# Shaping a minibinder against a Fido domain protein

The starting design is a 73-residue minibinder that lays its first two helices against a Fido domain-containing protein from Gammaproteobacteria.

Target sequence: MIKAGIAHLWFVTIHPFDDGNGRLTCAITERVLAQSEDSAQRFYSMSAQILEQRNDYYKILERTQKGDTDITDWLCWFLQTIEQALIAAQMTTDKIIDKASFWQNHRQHALNTRQVTMLNNLLTDFYGNLTTKKWSVMTKCSIDTALRDINDLIEKGMLKKSEASGRSTSYEVAL

Starting binder: MSEKKKIIKKVLEIMKNTDNPEAQKEIATDLLDYFKTLNLSEEEKEFIKKARELVENGKVKEALKVMEDFVES

Predicted structure:
Amino acid sequence: MIKAGIAHLWFVTIHPFDDGNGRLTCAITERVLAQSEDSAQRFYSMSAQILEQRNDYYKILERTQKGDTDITDWLCWFLQTIEQALIAAQMTTDKIIDKASFWQNHRQHALNTRQVTMLNNLLTDFYGNLTTKKWSVMTKCSIDTALRDINDLIEKGMLKKSEASGRSTSYEVAL
Amino acid sequence: MSEKKKIIKKVLEIMKNTDNPEAQKEIATDLLDYFKTLNLSEEEKEFIKKARELVENGKVKEALKVMEDFVES
């Protein structure tokens, strides 16, 4: 990992080509990380994480390039960024596994296409509150059909009414 | 076994008993979309391309077989 941090900094600093330096830096960084780890087991994207943190990346690069020979802050940032990439990978794969486990746990239930579509949307960090109206609009069915679909899922233990306040009726996946 | 193959194997074991093609399609799509964000070998790129084509054509069981073959290779 330290070798990859040094290689990344050095290649970005020397800027050896007129074009393509960003892609080459990413390729060199990933190659050195694969050499320091079992490359068949690497399960995160350092390039994606750097892009997510690009403002902090440019700040730490500038401080390090303007500073003396002490690159400790750069190496600390680089190693912390790897940790954050690993955490992001874990969160993504946990969501996929949780979705799969939900469907396994309810495999005995016969569901229509509207119900499967909406449950998949809810399992993928659905934004906002699910209401009967949102269901009706998203699945292009009547309000009465949407209510029947929702109540069927509640009876099956797959949805529940939100406990948030009772001030407005909304629904969430029953986990 | 690689970490990528371990994740695929775990998801496949769960999905074998789901018996819901739309759920299997959605989960396979999520997994393939995630893997596309990673640095991939040429073997892994070919696997992703083949599996995604099958999912998009509604051949979900064939896509699961392709994933299983990749895990065992």

From binder helix 1, I7, K10 and I14 follow a target helix from T93 to Q104. Helix 2 runs alongside, with I27 against target K99 and A100, and E26 and D30 forming salt bridges to K99. Binder Y34, F35 and L38 gather around F43 in a target loop.

Nothing here is measured: the structures are predicted, and each effect comes from comparing those predictions. Every mutant is made from, and judged against, the best design so far, called the parent.

## 1. What does K10R do?

This substitution is predicted to be tolerated, with little change. Arginine rests on target I97 from helix 1 just as lysine does, probably because both have a long aliphatic stem. Binder E22 also picks up target V116, but the parent stays.

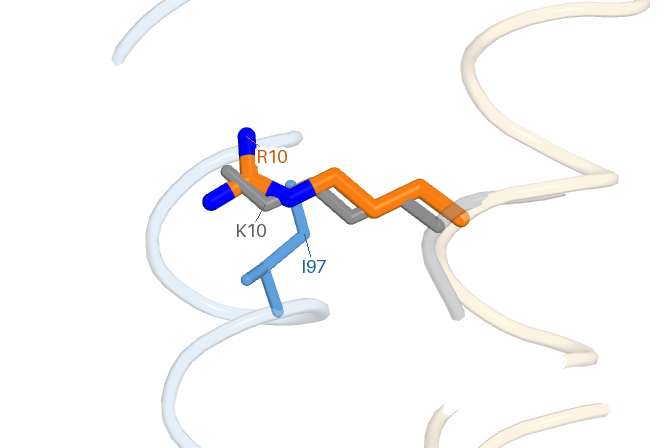
K10R beside target I97, with the old side chain gray, the new one orange and target residues blue. Only one of the repeated predictions is pictured each time, with dashes for its possible hydrogen bonds; the text follows the consensus of the predictions, so the two can differ.

## 2. How do E3K and E22R fare together?

The calculation strongly disfavors the pair, and it is dropped. In the parent, E3 in helix 1 lies against target Q41 and F43, while E22 in helix 2 only grazes target V116 and N120. The mutant has no reliable placement. Reversing both charges may upset the electrostatics, though neither substitution can be blamed individually.

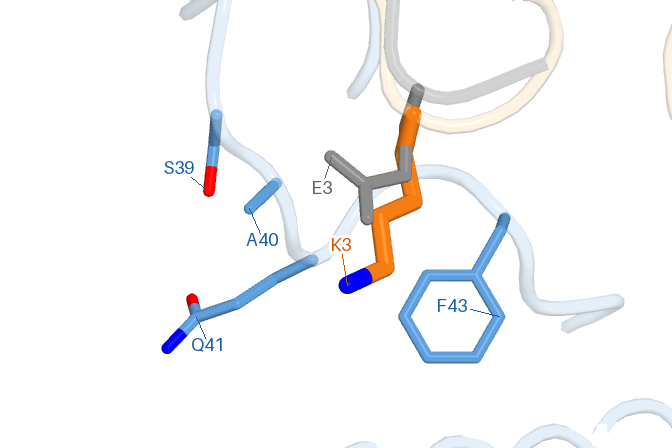
E3K with target S39, A40, Q41 and F43.

## 3. What follows from D19P and N39P?

The pair is computed to be favorable and becomes the parent. Both positions lie in binder loops. D19 has no lasting contact, whereas P19 meets target R107. P39 gives up the asparagine's hydrogen bond to target E30 but still touches that residue and adds S45. Proline may steady the loops while supplying nonpolar surface; which one matters more is unresolved.

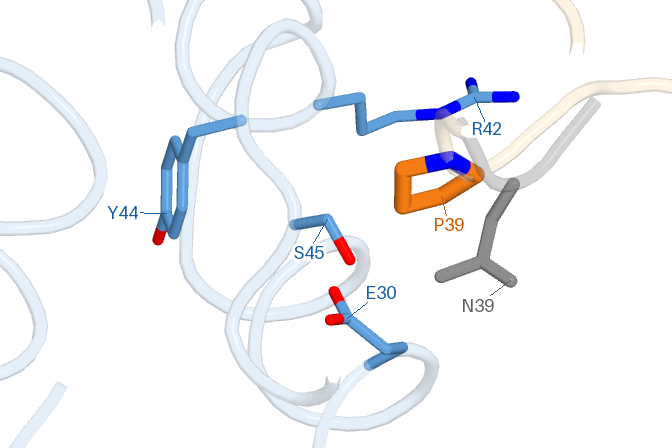
N39P with target E30, R42, Y44 and S45.

## 4. What is the effect of L38Y?

L38Y is predicted to be severely damaging and is discarded. The parent's leucine, in the loop after helix 2, nestles against target F43 and Y44, while the tyrosine mutant cannot be placed with confidence. As the only substitution, it suggests that this spot cannot accommodate a larger, rigid ring with a polar tip.

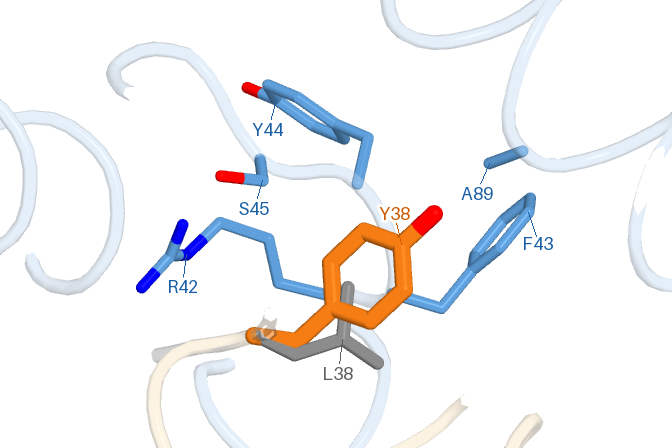
L38Y with target R42, F43, Y44, S45 and A89.

## 5. What about T18M with L40V?

The calculation finds these loop substitutions roughly neutral, so the parent is kept. T18 touches target W103, and the longer methionine reaches A100 and Q104 as well. Neither leucine nor valine at binder position 40 holds a contact, and binder S2 gains target Q41. The added contacts bring no clear predicted benefit.

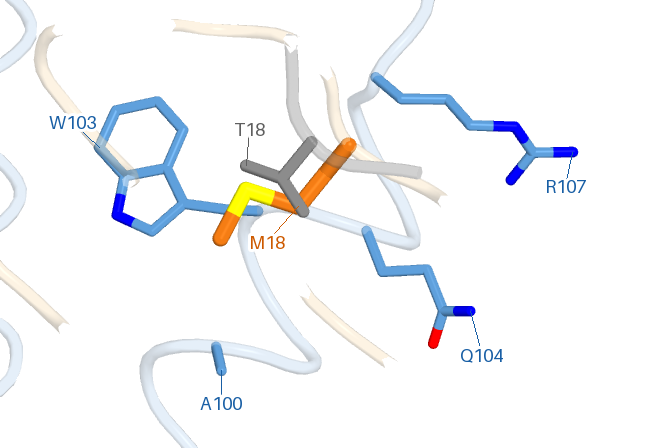
T18M with target A100, W103, Q104 and R107.

## 6. What happens with V11D and L38A?

This mutant is computed to be highly unfavorable and is set aside. V11 in helix 1 only brushes target I96 and I97, while L38 sits on target F43 and Y44; after substitution, no dependable binding arrangement emerges. Aspartate brings charge to nonpolar surroundings and alanine removes most of the leucine's packing surface, so either or both could be responsible.

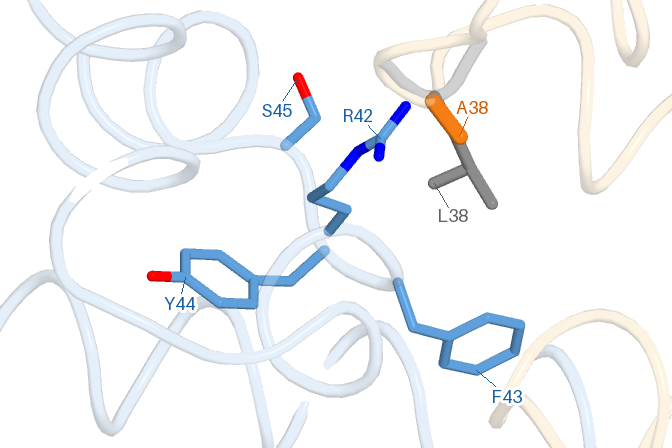
L38A laid onto the parent's pose, with target R42, F43, Y44 and S45.

## 7. What do K10L and Y34L change?

Both together are predicted to be tolerated, without displacing the parent. L10 keeps lysine's contact with target I97. In helix 2, Y34 hydrogen-bonds to the target F43 backbone and lies against F43, A89, T92 and T93; leucine keeps the threonines, loses the rest and adds I96.

Binder P39 gains target R42, while binder K4 loses its hydrogen bond to the R42 backbone and F35 leaves target F43. New nonpolar packing may offset these losses.

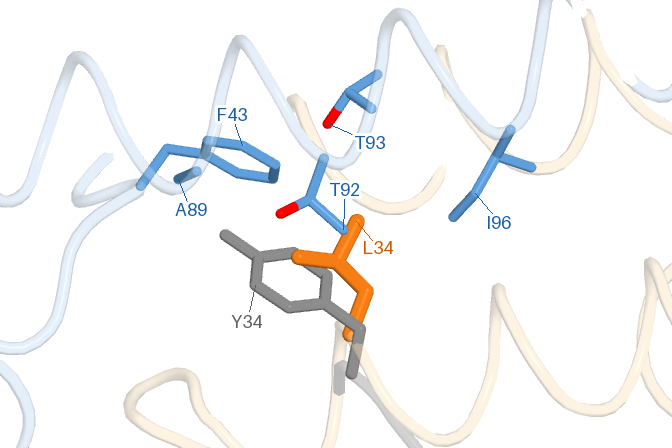
Y34L with target F43, A89, T92, T93 and I96.

## 8. How does E3L with I27F compare?

The combination is heavily disfavored by the calculation and goes no further. In the parent, E3 touches target F43, and I27 in helix 2 fits against target K99 and A100. The mutant finds no convincing pose. A phenyl ring may be too bulky where the helices meet, although E3L could contribute.

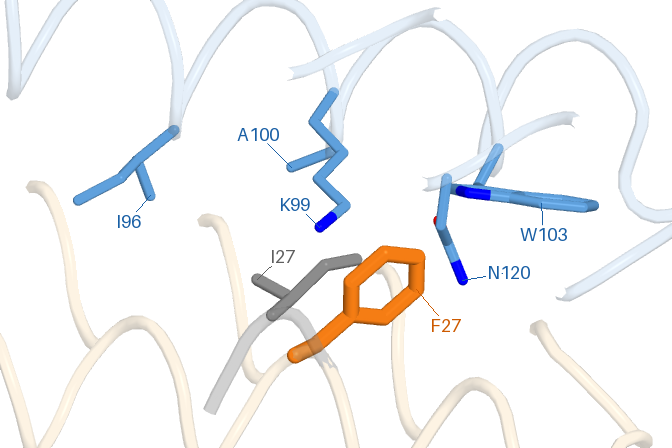
I27F with target I96, K99, A100, W103 and N120.

## 9. What does E22Q bring?

E22Q is computed to make little difference and is not kept. The glutamate skims target T113, V116 and N120; glutamine settles on V116, while binder F35 loses target F43. A negative charge thus seems dispensable at this edge of the interface.

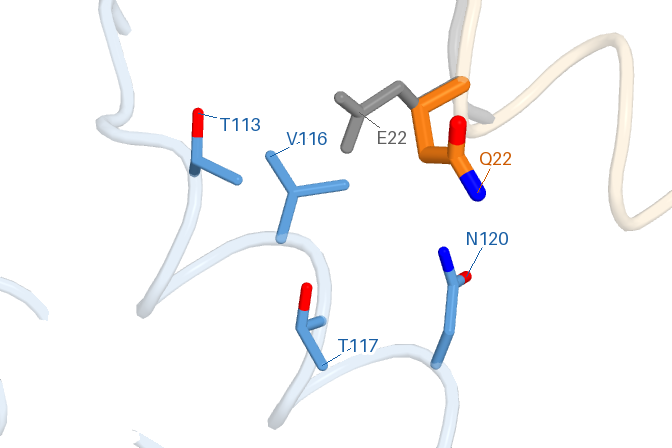
E22Q with target T113, V116, T117 and N120.

## 10. What comes of I14L and Y34H?

This pair is predicted to be advantageous and is carried forward. In helix 1, L14 keeps target A100 but lets go of Q104. H34 exchanges tyrosine's hydrogen bond to the target F43 backbone for bonds to the A89 backbone and T93, and packs against F43, A89, T92 and I96. Binder P39 gains target R42 as K4 loses its backbone bond there.

Histidine's compact ring can both donate and accept hydrogen bonds, which may suit this partly polar patch, but its effect is not separated from that of I14L.

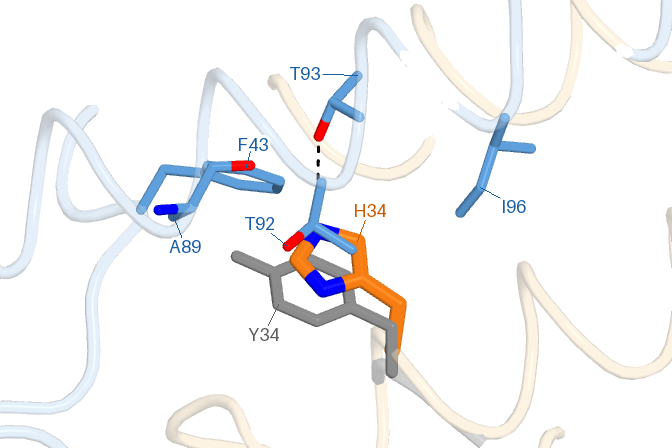
Y34H with target F43, A89, T92, T93 and I96.

## 11. How do D30N and H34N fare?

Together they are computed to be very unfavorable, leaving the parent in place. In helix 2, D30 touches target I96 and pairs with K99, while H34 bonds to target A89 and T93. The mutant lacks a trustworthy pose. Asparagine offers neither the charge for a salt bridge nor a ring for packing, and either loss might explain this.

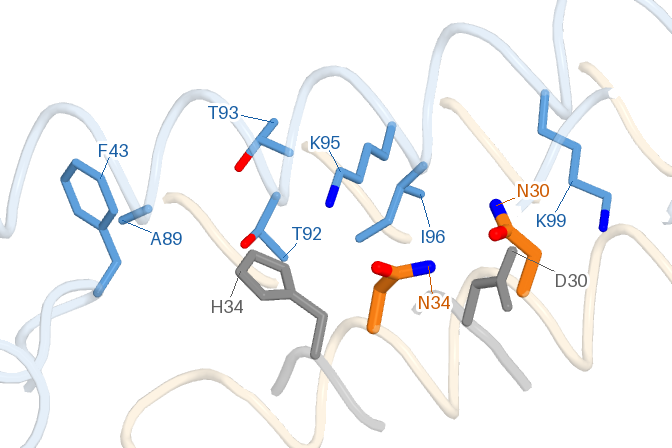
H34N and D30N with target F43, A89, T92, T93, K95, I96 and K99.

## 12. What about I27Y with D30N?

The pair is predicted to be badly damaging and is rejected. The parent's I27 and D30 both engage target K99, with A100 and I96 on either side; the mutant cannot be reliably positioned. Both an aromatic residue at 27 and D30N have appeared in earlier heavily disfavored mutants. Crowding and lost charge are plausible causes, but neither is tested alone.

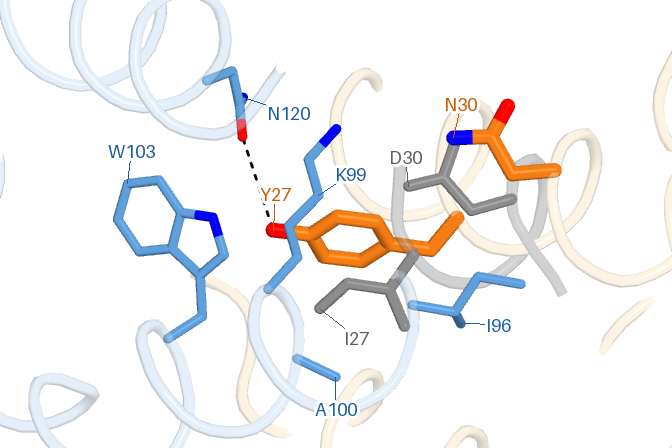
I27Y and D30N with target I96, K99, A100, W103 and N120.

## 13. What does E3P do?

The calculation is essentially indifferent to E3P, so the parent stands. Glutamate rests on target F43, whereas proline only grazes Q41. That F43 contact appears expendable, and proline is often accepted in a helix's first turn.

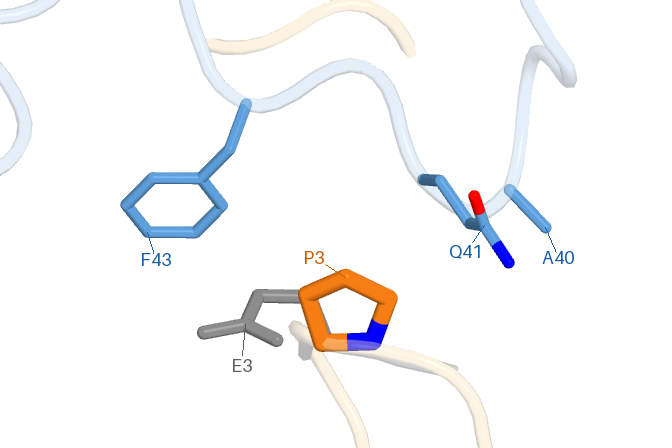
E3P with target A40, Q41 and F43.

## 14. What follows from E3D and E22D?

These substitutions are predicted to be tolerated, with no clear gain, and are not adopted. Each keeps its charge on a shorter side chain. Position 3 goes from packing on target F43 to brushing Q41 and F43, and position 22 from packing on target T113 to brushing V116 and N120. Binder H34 also loses F43. Close packing seems unnecessary at either substituted position.

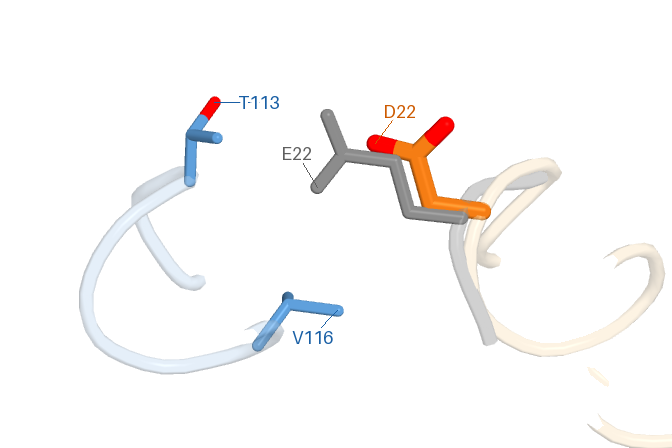
E22D with target T113 and V116.

## 15. What is the effect of E26S?

E26S is favored by the calculation and is kept. In this parent, E26 in helix 2 touches target N120 but no longer makes the starting design's salt bridge. Serine retains N120 and hydrogen-bonds to target K99, although binder H34 loses target F43. A short hydroxyl side chain may fit beside K99 better than a long, unpaired carboxylate.

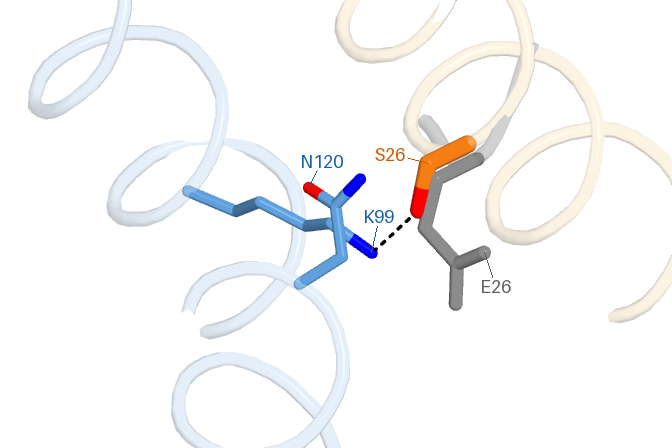
E26S with target K99 and N120.

## The resulting design

The best design overall carries I14L, D19P, E26S, Y34H and N39P. It is computed to be far more favorable than the start, with a confidently predicted interface.

Final binder: MSEKKKIIKKVLELMKNTPNPEAQKSIATDLLDHFKTLPLSEEEKEFIKKARELVENGKVKEALKVMEDFVES

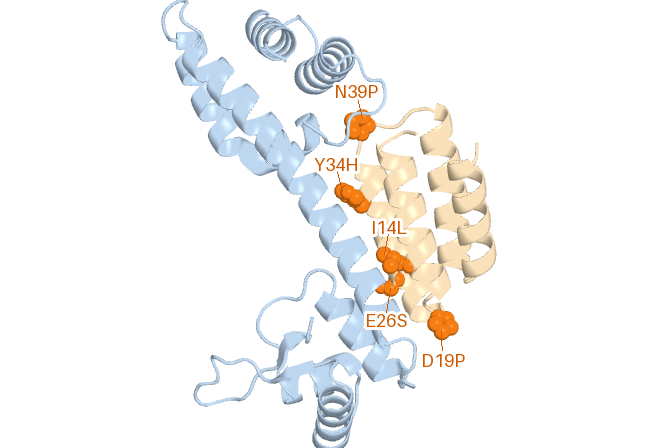
The final complex, with the target pale blue, the binder pale orange and side chains that differ from the start as orange spheres.

## What this target wants from a binder

The predictions favor nonpolar packing around target F43 and Y44, supplied by binder I7, F35 and especially L38, where tyrosine should be avoided. Along the target helix, they favor aliphatic residues at binder positions 14, 27 and 31, against A100, K99 and I96.

The preferred polar partners are binder S26 and D30 for target K99, and H34 for target T93 and the A89 backbone. Prolines at binder loop positions 19 and 39 are favored as a pair, while positions 3, 10, 18 and 22 allow some variety.

The predictions also caution against aromatic rings at binder position 27, asparagine at 30 or 34, aspartate at 11, alanine at 38, and positive charges at both 3 and 22, though these warnings all come from paired substitutions.